Side-chain swaps in a minibinder against a Pseudomonas TIGR02391 family protein

The target is a TIGR02391 family protein from Pseudomonas, or possibly one domain of it: MIFGYIDLAVRFFDSPDLAISTAFRRLEDIVRDRIGVYDKSGSNLFKRAFEGDQSVLHWDDLDRGEQTGKSGLFVAVFLAYRNPRAHREMITDPSEAVREFMLINQLYILEALSIPRVNDVSV

The starting minibinder has 76 residues: NSFFLNMNEEEVRELVSKLLRKQIPNAEEYVEQVKKMTTSEIIEFLKKLVESISDPKLKKIFEYATEFLKVIKAAQ

The predicted pose of the binder on its target:
Amino acid sequence: MIFGYIDLAVRFFDSPDLAISTAFRRLEDIVRDRIGVYDKSGSNLFKRAFEGDQSVLHWDDLDRGEQTGKSGLFVAVFLAYRNPRAHREMITDPSEAVREFMLINQLYILEALSIPRVNDVSV
Amino acid sequence: NSFFLNMNEEEVRELVSKLLRKQIPNAEEYVEQVKKMTTSEIIEFLKKLVESISDPKLKKIFEYATEFLKVIKAAQ
């Protein structure tokens, strides 16, 4: 039984700005709960979660450049699209709204693929 | 977490059927048609439906759905 994302899509078609705002907030809550850090939000949260060699989460079997790219995507998407929400509400272009929603979808995929870092263990 | 880029044709039919039932009075005739369509056929059906809608809010809802399915199809 498949639920969740079909219902989210139906809500998006009805209220795209609300669905986008909700999706960003939900992603923050998911990551915050995963890393146990409740005093951070926005880009600071995603930096603590994914950025650098001391991050809480990472992606298995990726080189350093790919890790940096994927971690940077969270920060960049939040800065680029969360901050201009007031301007976005004045623009009702369906194709732009769908593209922005799909960027958020990609962040959810990356979040789901991420795993906790394993501490180094000397033999 | 499943998300939209992996949506198959059956899931597209389910999405559009749910949208039609929510937004269109007496939607069952449309739903029965959609259940027999491919994603490409559903996109064309929605384009025609949008042209027939006079309510601006309802028209926009189906325009969003049309653009969404174009993205899903391009990703397949």

The site is mostly helical and largely hydrophobic. In the starting design, the binder's N-terminal loop lies against target Y5, N105, Y108 and I109, and its first helix covers target I6, A9 and F13. Its fourth helix meets F13 too, and extends over target P94, V98, F101 and M102. Target D7 and D14 add negative charge to this surface. All the structures and binding effects described here are computed predictions rather than measurements.

The first mutant, Y64R, ranks better than the starting design and becomes the running best. In the fourth helix, the binder's tyrosine rests against target F13, P16, P94 and A97. Arginine keeps most of that packing, trades A97 for F12, and donates a hydrogen bond to the backbone of target F13. Elsewhere, binder Q23 and E67 gain hydrogen bonds to target D14 and S95, respectively. Arginine probably suits the spot because its long stem can pack while its tip reaches a backbone carbonyl.

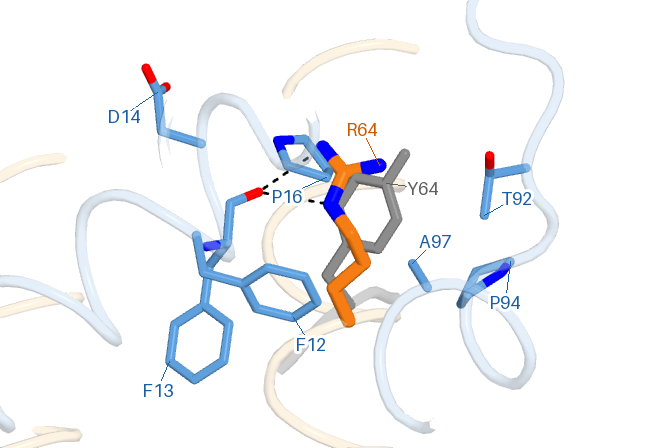
Y64R, with the old side chain in gray, the new one in orange, and target residues including F12, F13, P16 and P94 in blue. These views use one predicted model apiece and draw its polar contacts as dashes; a bond that most other predictions lack is treated as absent in the text.

Q23E, in the first helix, ranks about the same as the running best and is not kept. The glutamine's hydrogen bond to target D14 gives way to a pair of negative charges close together. That looks unfavorable, so the lack of a penalty suggests that this contact matters little.

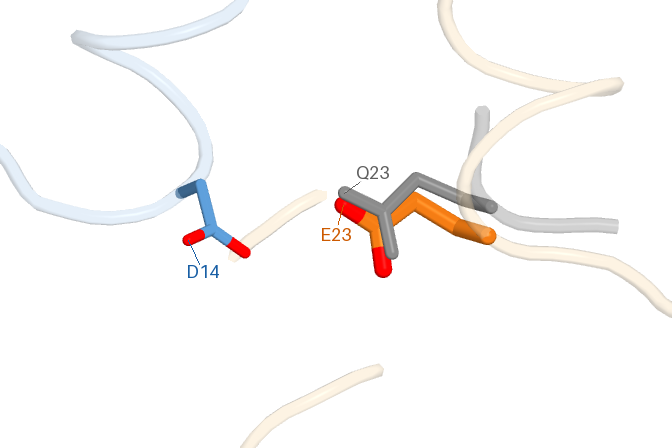
Binder swap Q23E beside target D14.

With I61R, the design ranks worse. The isoleucine, in the fourth helix, lies against target F13 and D14. Arginine still touches both and adds a salt bridge to D14, but the hydrogen bonds from binder Q23 to target D14 and from binder E67 to target S95 disappear. The new ion pair may not repay the cost of putting a charge beside the F13 ring, and isoleucine stays.

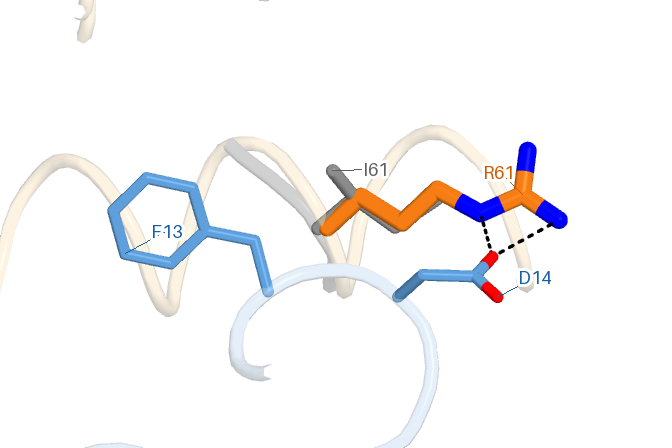
Binder swap I61R with target F13 and D14.

F3G leaves the ranking essentially unchanged, so it is not carried forward. This phenylalanine in the binder's N-terminal loop contacts target Y5, N105 and Y108, whereas glycine only grazes Y5 and N105. Despite looking well engaged, the ring apparently brings little net benefit.

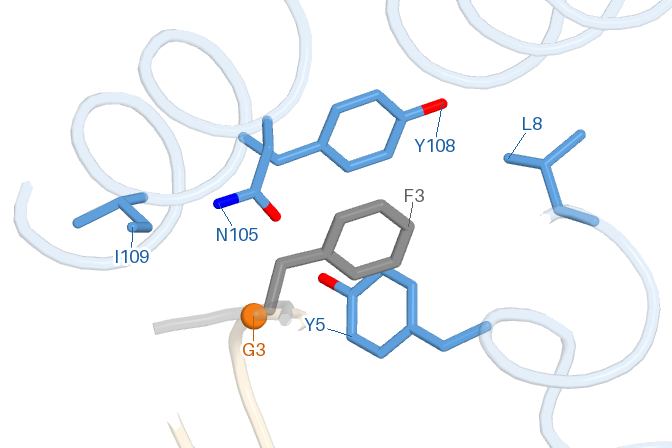
Binder swap F3G near target Y5, N105 and Y108.

The I72Q mutant ranks level with the running best and is set aside. Isoleucine and glutamine alike only skim target M102 from the fourth helix, although binder F4 loses its own contact with M102 in the mutant. Position 72 seems peripheral enough to accept a polar side chain of moderate size.

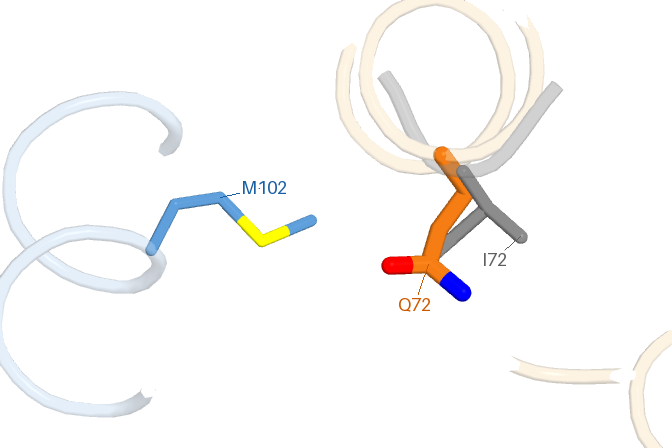
Binder swap I72Q next to target M102.

Reversing a charge in the first helix with E14K makes no real difference to the ranking. Glutamate leans on target I6, and lysine hardly reaches it. Neither forms a salt bridge with the target, which may be why the sign of the charge is unimportant. The running best keeps its glutamate.

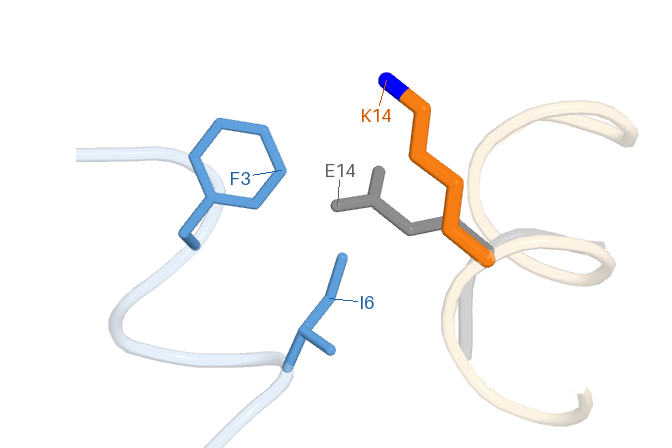
Binder swap E14K with the target's F3 and I6.

E63Q also ranks about the same and is dropped. Both side chains sit against target P94 from the fourth helix, and binder F3 loses touch with target Y5 at no evident cost. Glutamate and glutamine are nearly the same shape, so the proline contact probably does not depend on charge.

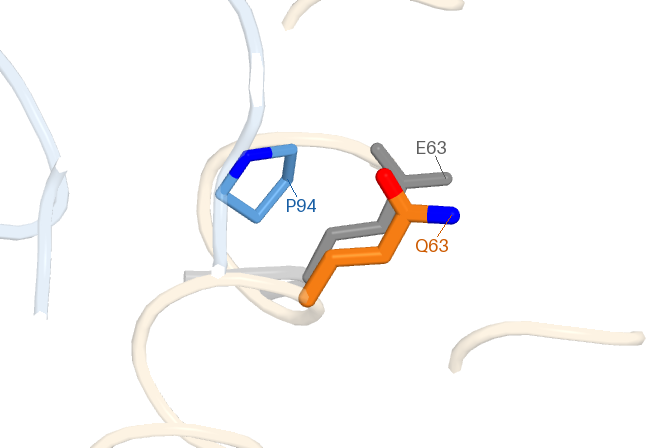
Binder swap E63Q against target P94.

One helical turn along, E67L ranks no better or worse than the running best. Glutamate contacts target P94 and hydrogen-bonds to S95, while leucine makes nonpolar contact with both, and binder F4 slips off target M102. Packing can apparently stand in for the hydrogen bond here. The swap is not kept.

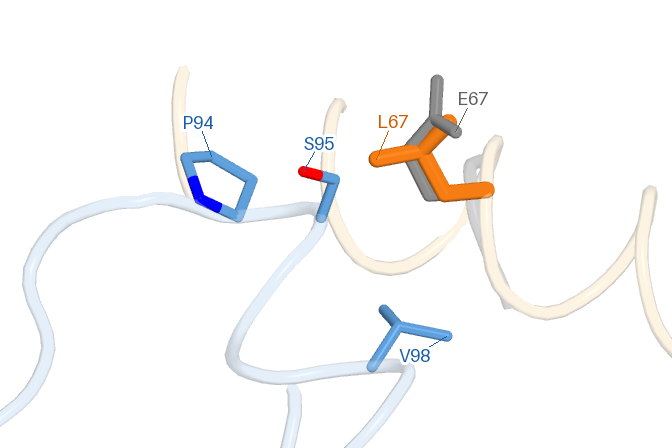
Binder swap E67L facing target P94, S95 and V98.

F68I ranks far worse. The phenylalanine reaches from the fourth helix into the hydrophobic patch formed by target F13, F101 and M102. With isoleucine, the binder cannot be placed reliably on the target, so there are no new contacts to compare. A shorter, beta-branched side chain probably cannot fill the space the ring occupies.

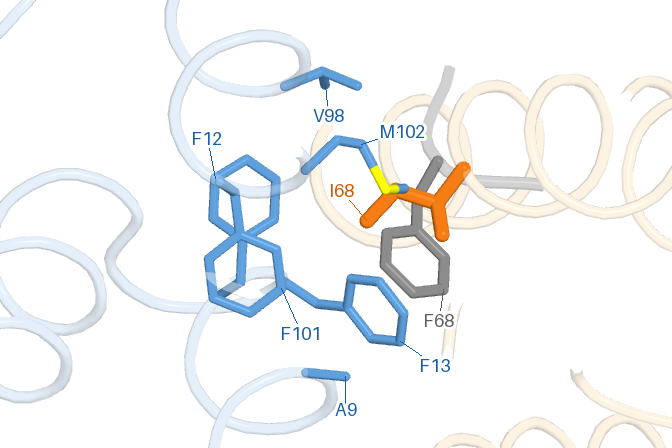
Binder swap F68I among target residues including F13, F101 and M102.

S2M ranks better and joins Y64R in the running best. In the binder's N-terminal loop, serine touches target I109, while methionine is modelled against target A23, F101, I104, N105 and Y108. The likely benefit is that a long, flexible, nonpolar side chain covers hydrophobic surface beyond the reach of serine.

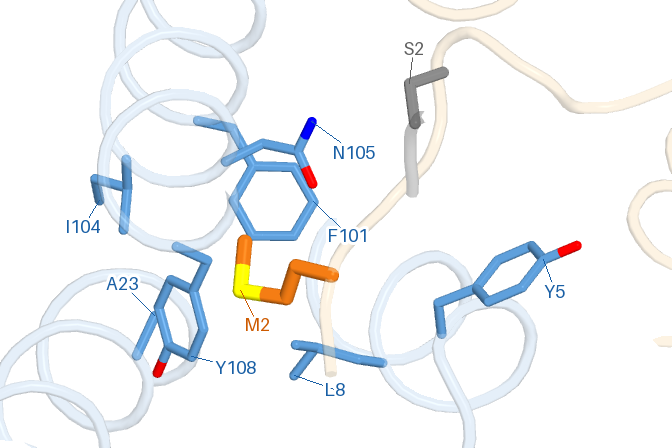
Binder swap S2M, with the old binder laid onto the new pose, near target A23, F101, I104, N105 and Y108.

Shortening a side chain with E67D makes the design rank far worse. Glutamate lies against target P94 and S95, but aspartate only brushes these and V98. Binder E63 also loses target P94, and the hydrogen bonds from binder K60 to the target T92 backbone and from binder Q23 to target D14 are gone. Since leucine is tolerated here in the earlier background, reach seems to matter more than charge. Aspartate's weaker tendency to form a helix may contribute too.

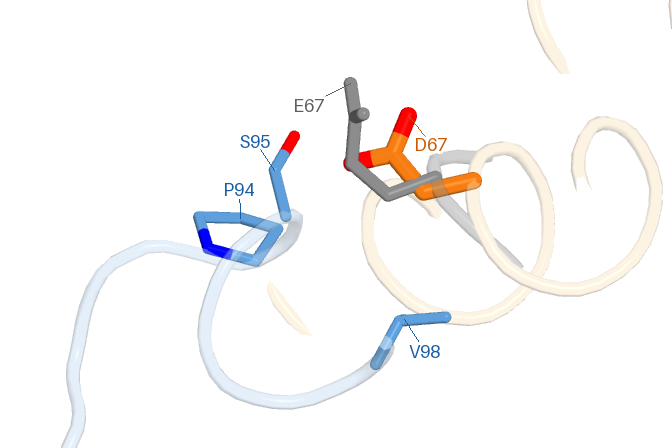
Binder swap E67D facing target P94, S95 and V98.

The I72W mutant ranks worse. Where isoleucine just reaches target M102, tryptophan finds no stable contact with the target at all. Binder K18 picks up target I6, but binder F4 and L5 lose target A9 and M102, respectively, and binder E11 loses its hydrogen bond to target Y5. Given that glutamine is tolerated, the bulk of the ring may be disturbing how the binder's N-terminal region sits.

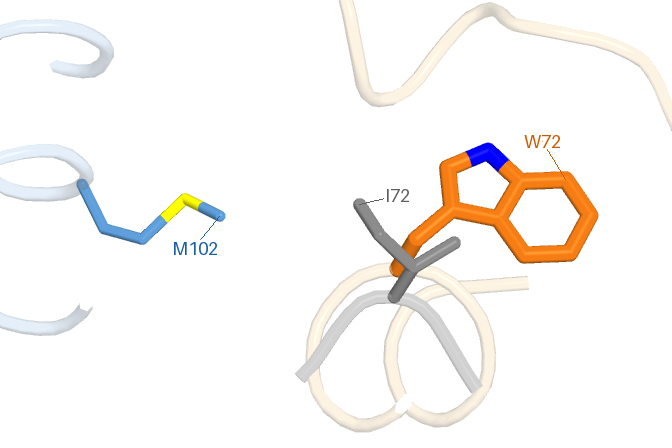
Binder swap I72W next to target M102.

With L15F, the design ranks far worse. Leucine projects from the first helix onto target I6, A9 and F13, and the phenylalanine mutant yields no trustworthy model of the complex. Both residues are hydrophobic, so the probable trouble is shape, with a rigid ring too large for a space that leucine fits closely.

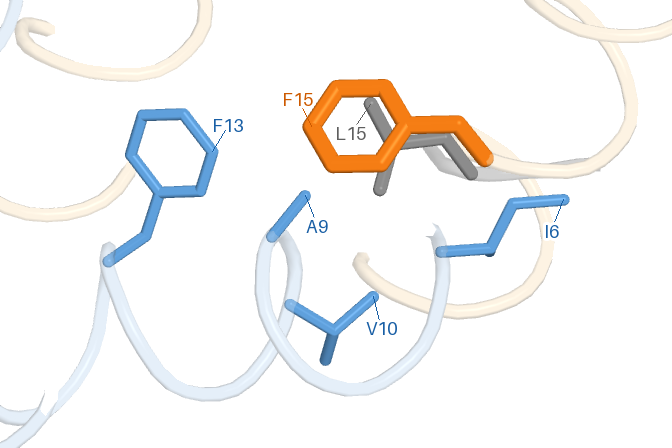
Binder swap L15F with target I6, A9, V10 and F13.

F68L ranks worse than the running best. Leucine keeps the phenylalanine's contacts with target F13 and M102 and adds V98, but no longer reaches F101. The backbone hydrogen bond from binder F3 to target N105 is lost as well. Leucine is less damaging than isoleucine, perhaps because it suits a helix better, yet both results point to a need for the full ring.

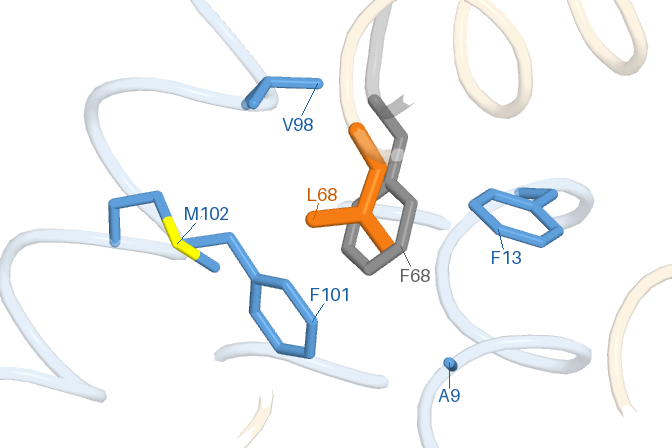
Binder swap F68L among target F13, V98, F101 and M102.

Back in the N-terminal loop, F3N ranks better, making the running best S2M/F3N/Y64R. Phenylalanine here lies on target Y108 and I109, with a hydrogen bond from its backbone to N105. Asparagine retains only the I109 contact, while binder M2 gains target Y5 and binder K60 gains target P94. The asparagine's own contacts do not explain the gain. A small polar residue may let the loop settle differently, though the neutral glycine swap predates S2M and is not a direct comparison.

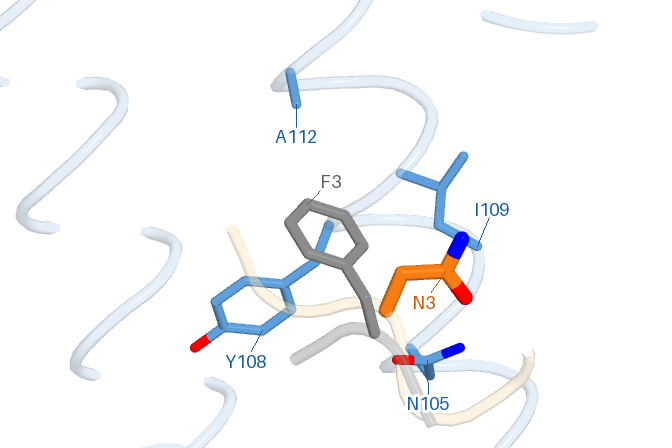
Binder swap F3N near target N105, Y108, I109 and A112.

A65V ranks far worse. Alanine and valine both touch target F13 from the fourth helix, but with valine, binder F68 loses target F101. Fresh contacts elsewhere, including binder F4 with target L8 and binder L19 with target V10, do not compensate. The added bulk plausibly shifts the helix against F13 and unseats F68.

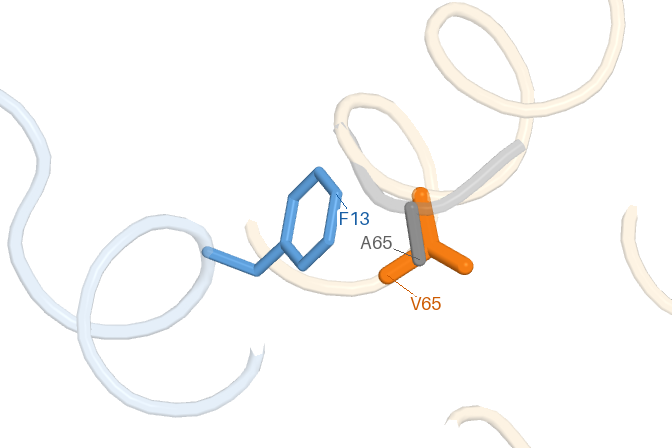
Binder swap A65V against target F13.

The M2D mutant ranks worse. In the running best, methionine now lies against target Y5 and Y108. Aspartate contacts target M1 and Y5 and forms a salt bridge with R26, and binder N3 gains a hydrogen bond to target N105. These polar gains seem to be worth less than the methionine's nonpolar cover, including its contact with Y108.

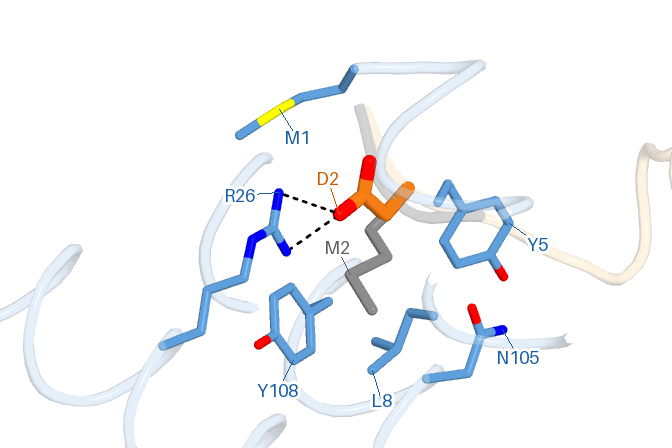
Binder swap M2D with target M1, Y5, R26 and Y108.

N1Q ranks about even with the running best and is not adopted. Asparagine has only a glancing contact with target Y5, whereas glutamine rests on target A112. Binder E67 and F68 also pick up packing with target S95 and V98, respectively. The chain end may be too mobile for its new contact to count for much.

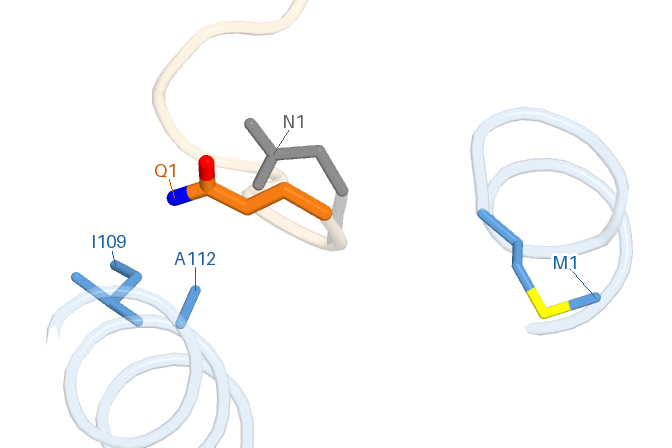
Binder swap N1Q near target M1, I109 and A112.

The best design overall is S2M/F3N/Y64R, which ranks far better than the start and has a confidently predicted interface: NMNFLNMNEEEVRELVSKLLRKQIPNAEEYVEQVKKMTTSEIIEFLKKLVESISDPKLKKIFERATEFLKVIKAAQ

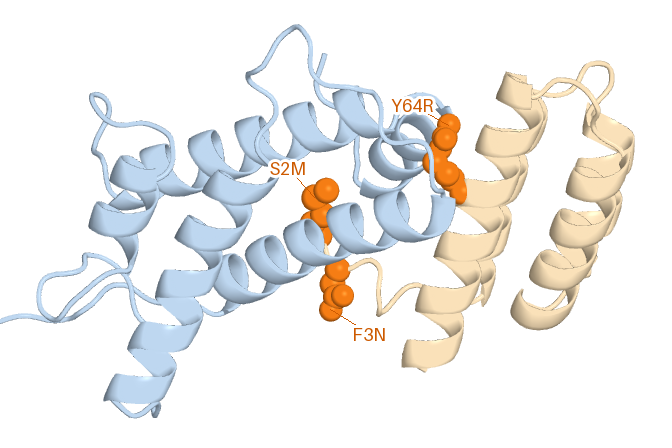
The whole final complex, with the target in pale blue, the binder in pale orange, and the side chains changed by S2M/F3N/Y64R as orange spheres.

For this target, the predictions favor a closely fitted hydrophobic center over target F13 and the neighboring F101 and M102. On the binder, that means leucine at 15, alanine at 65, phenylalanine at 68 and isoleucine rather than arginine at 61. Binder F4, L19 and V71 add nonpolar cover in the model, and E11 and K18 pair with target Y5 and D7, but no swap tests them.

Around that center, the predictions favor arginine at binder position 64, where it both packs and bonds to the target backbone, and a side chain at 67 long enough to reach target P94 and S95, such as glutamate or leucine. The binder's loop does best with methionine at 2 and asparagine at 3, while positions 1, 14, 23 and 63 are indifferent to the swaps tried. The changes to avoid, by these predictions, are extra bulk at 15, 65 or 72, a smaller aliphatic residue at 68, aspartate at 67, and trading the hydrophobic side chain at 2 or 61 for a salt bridge.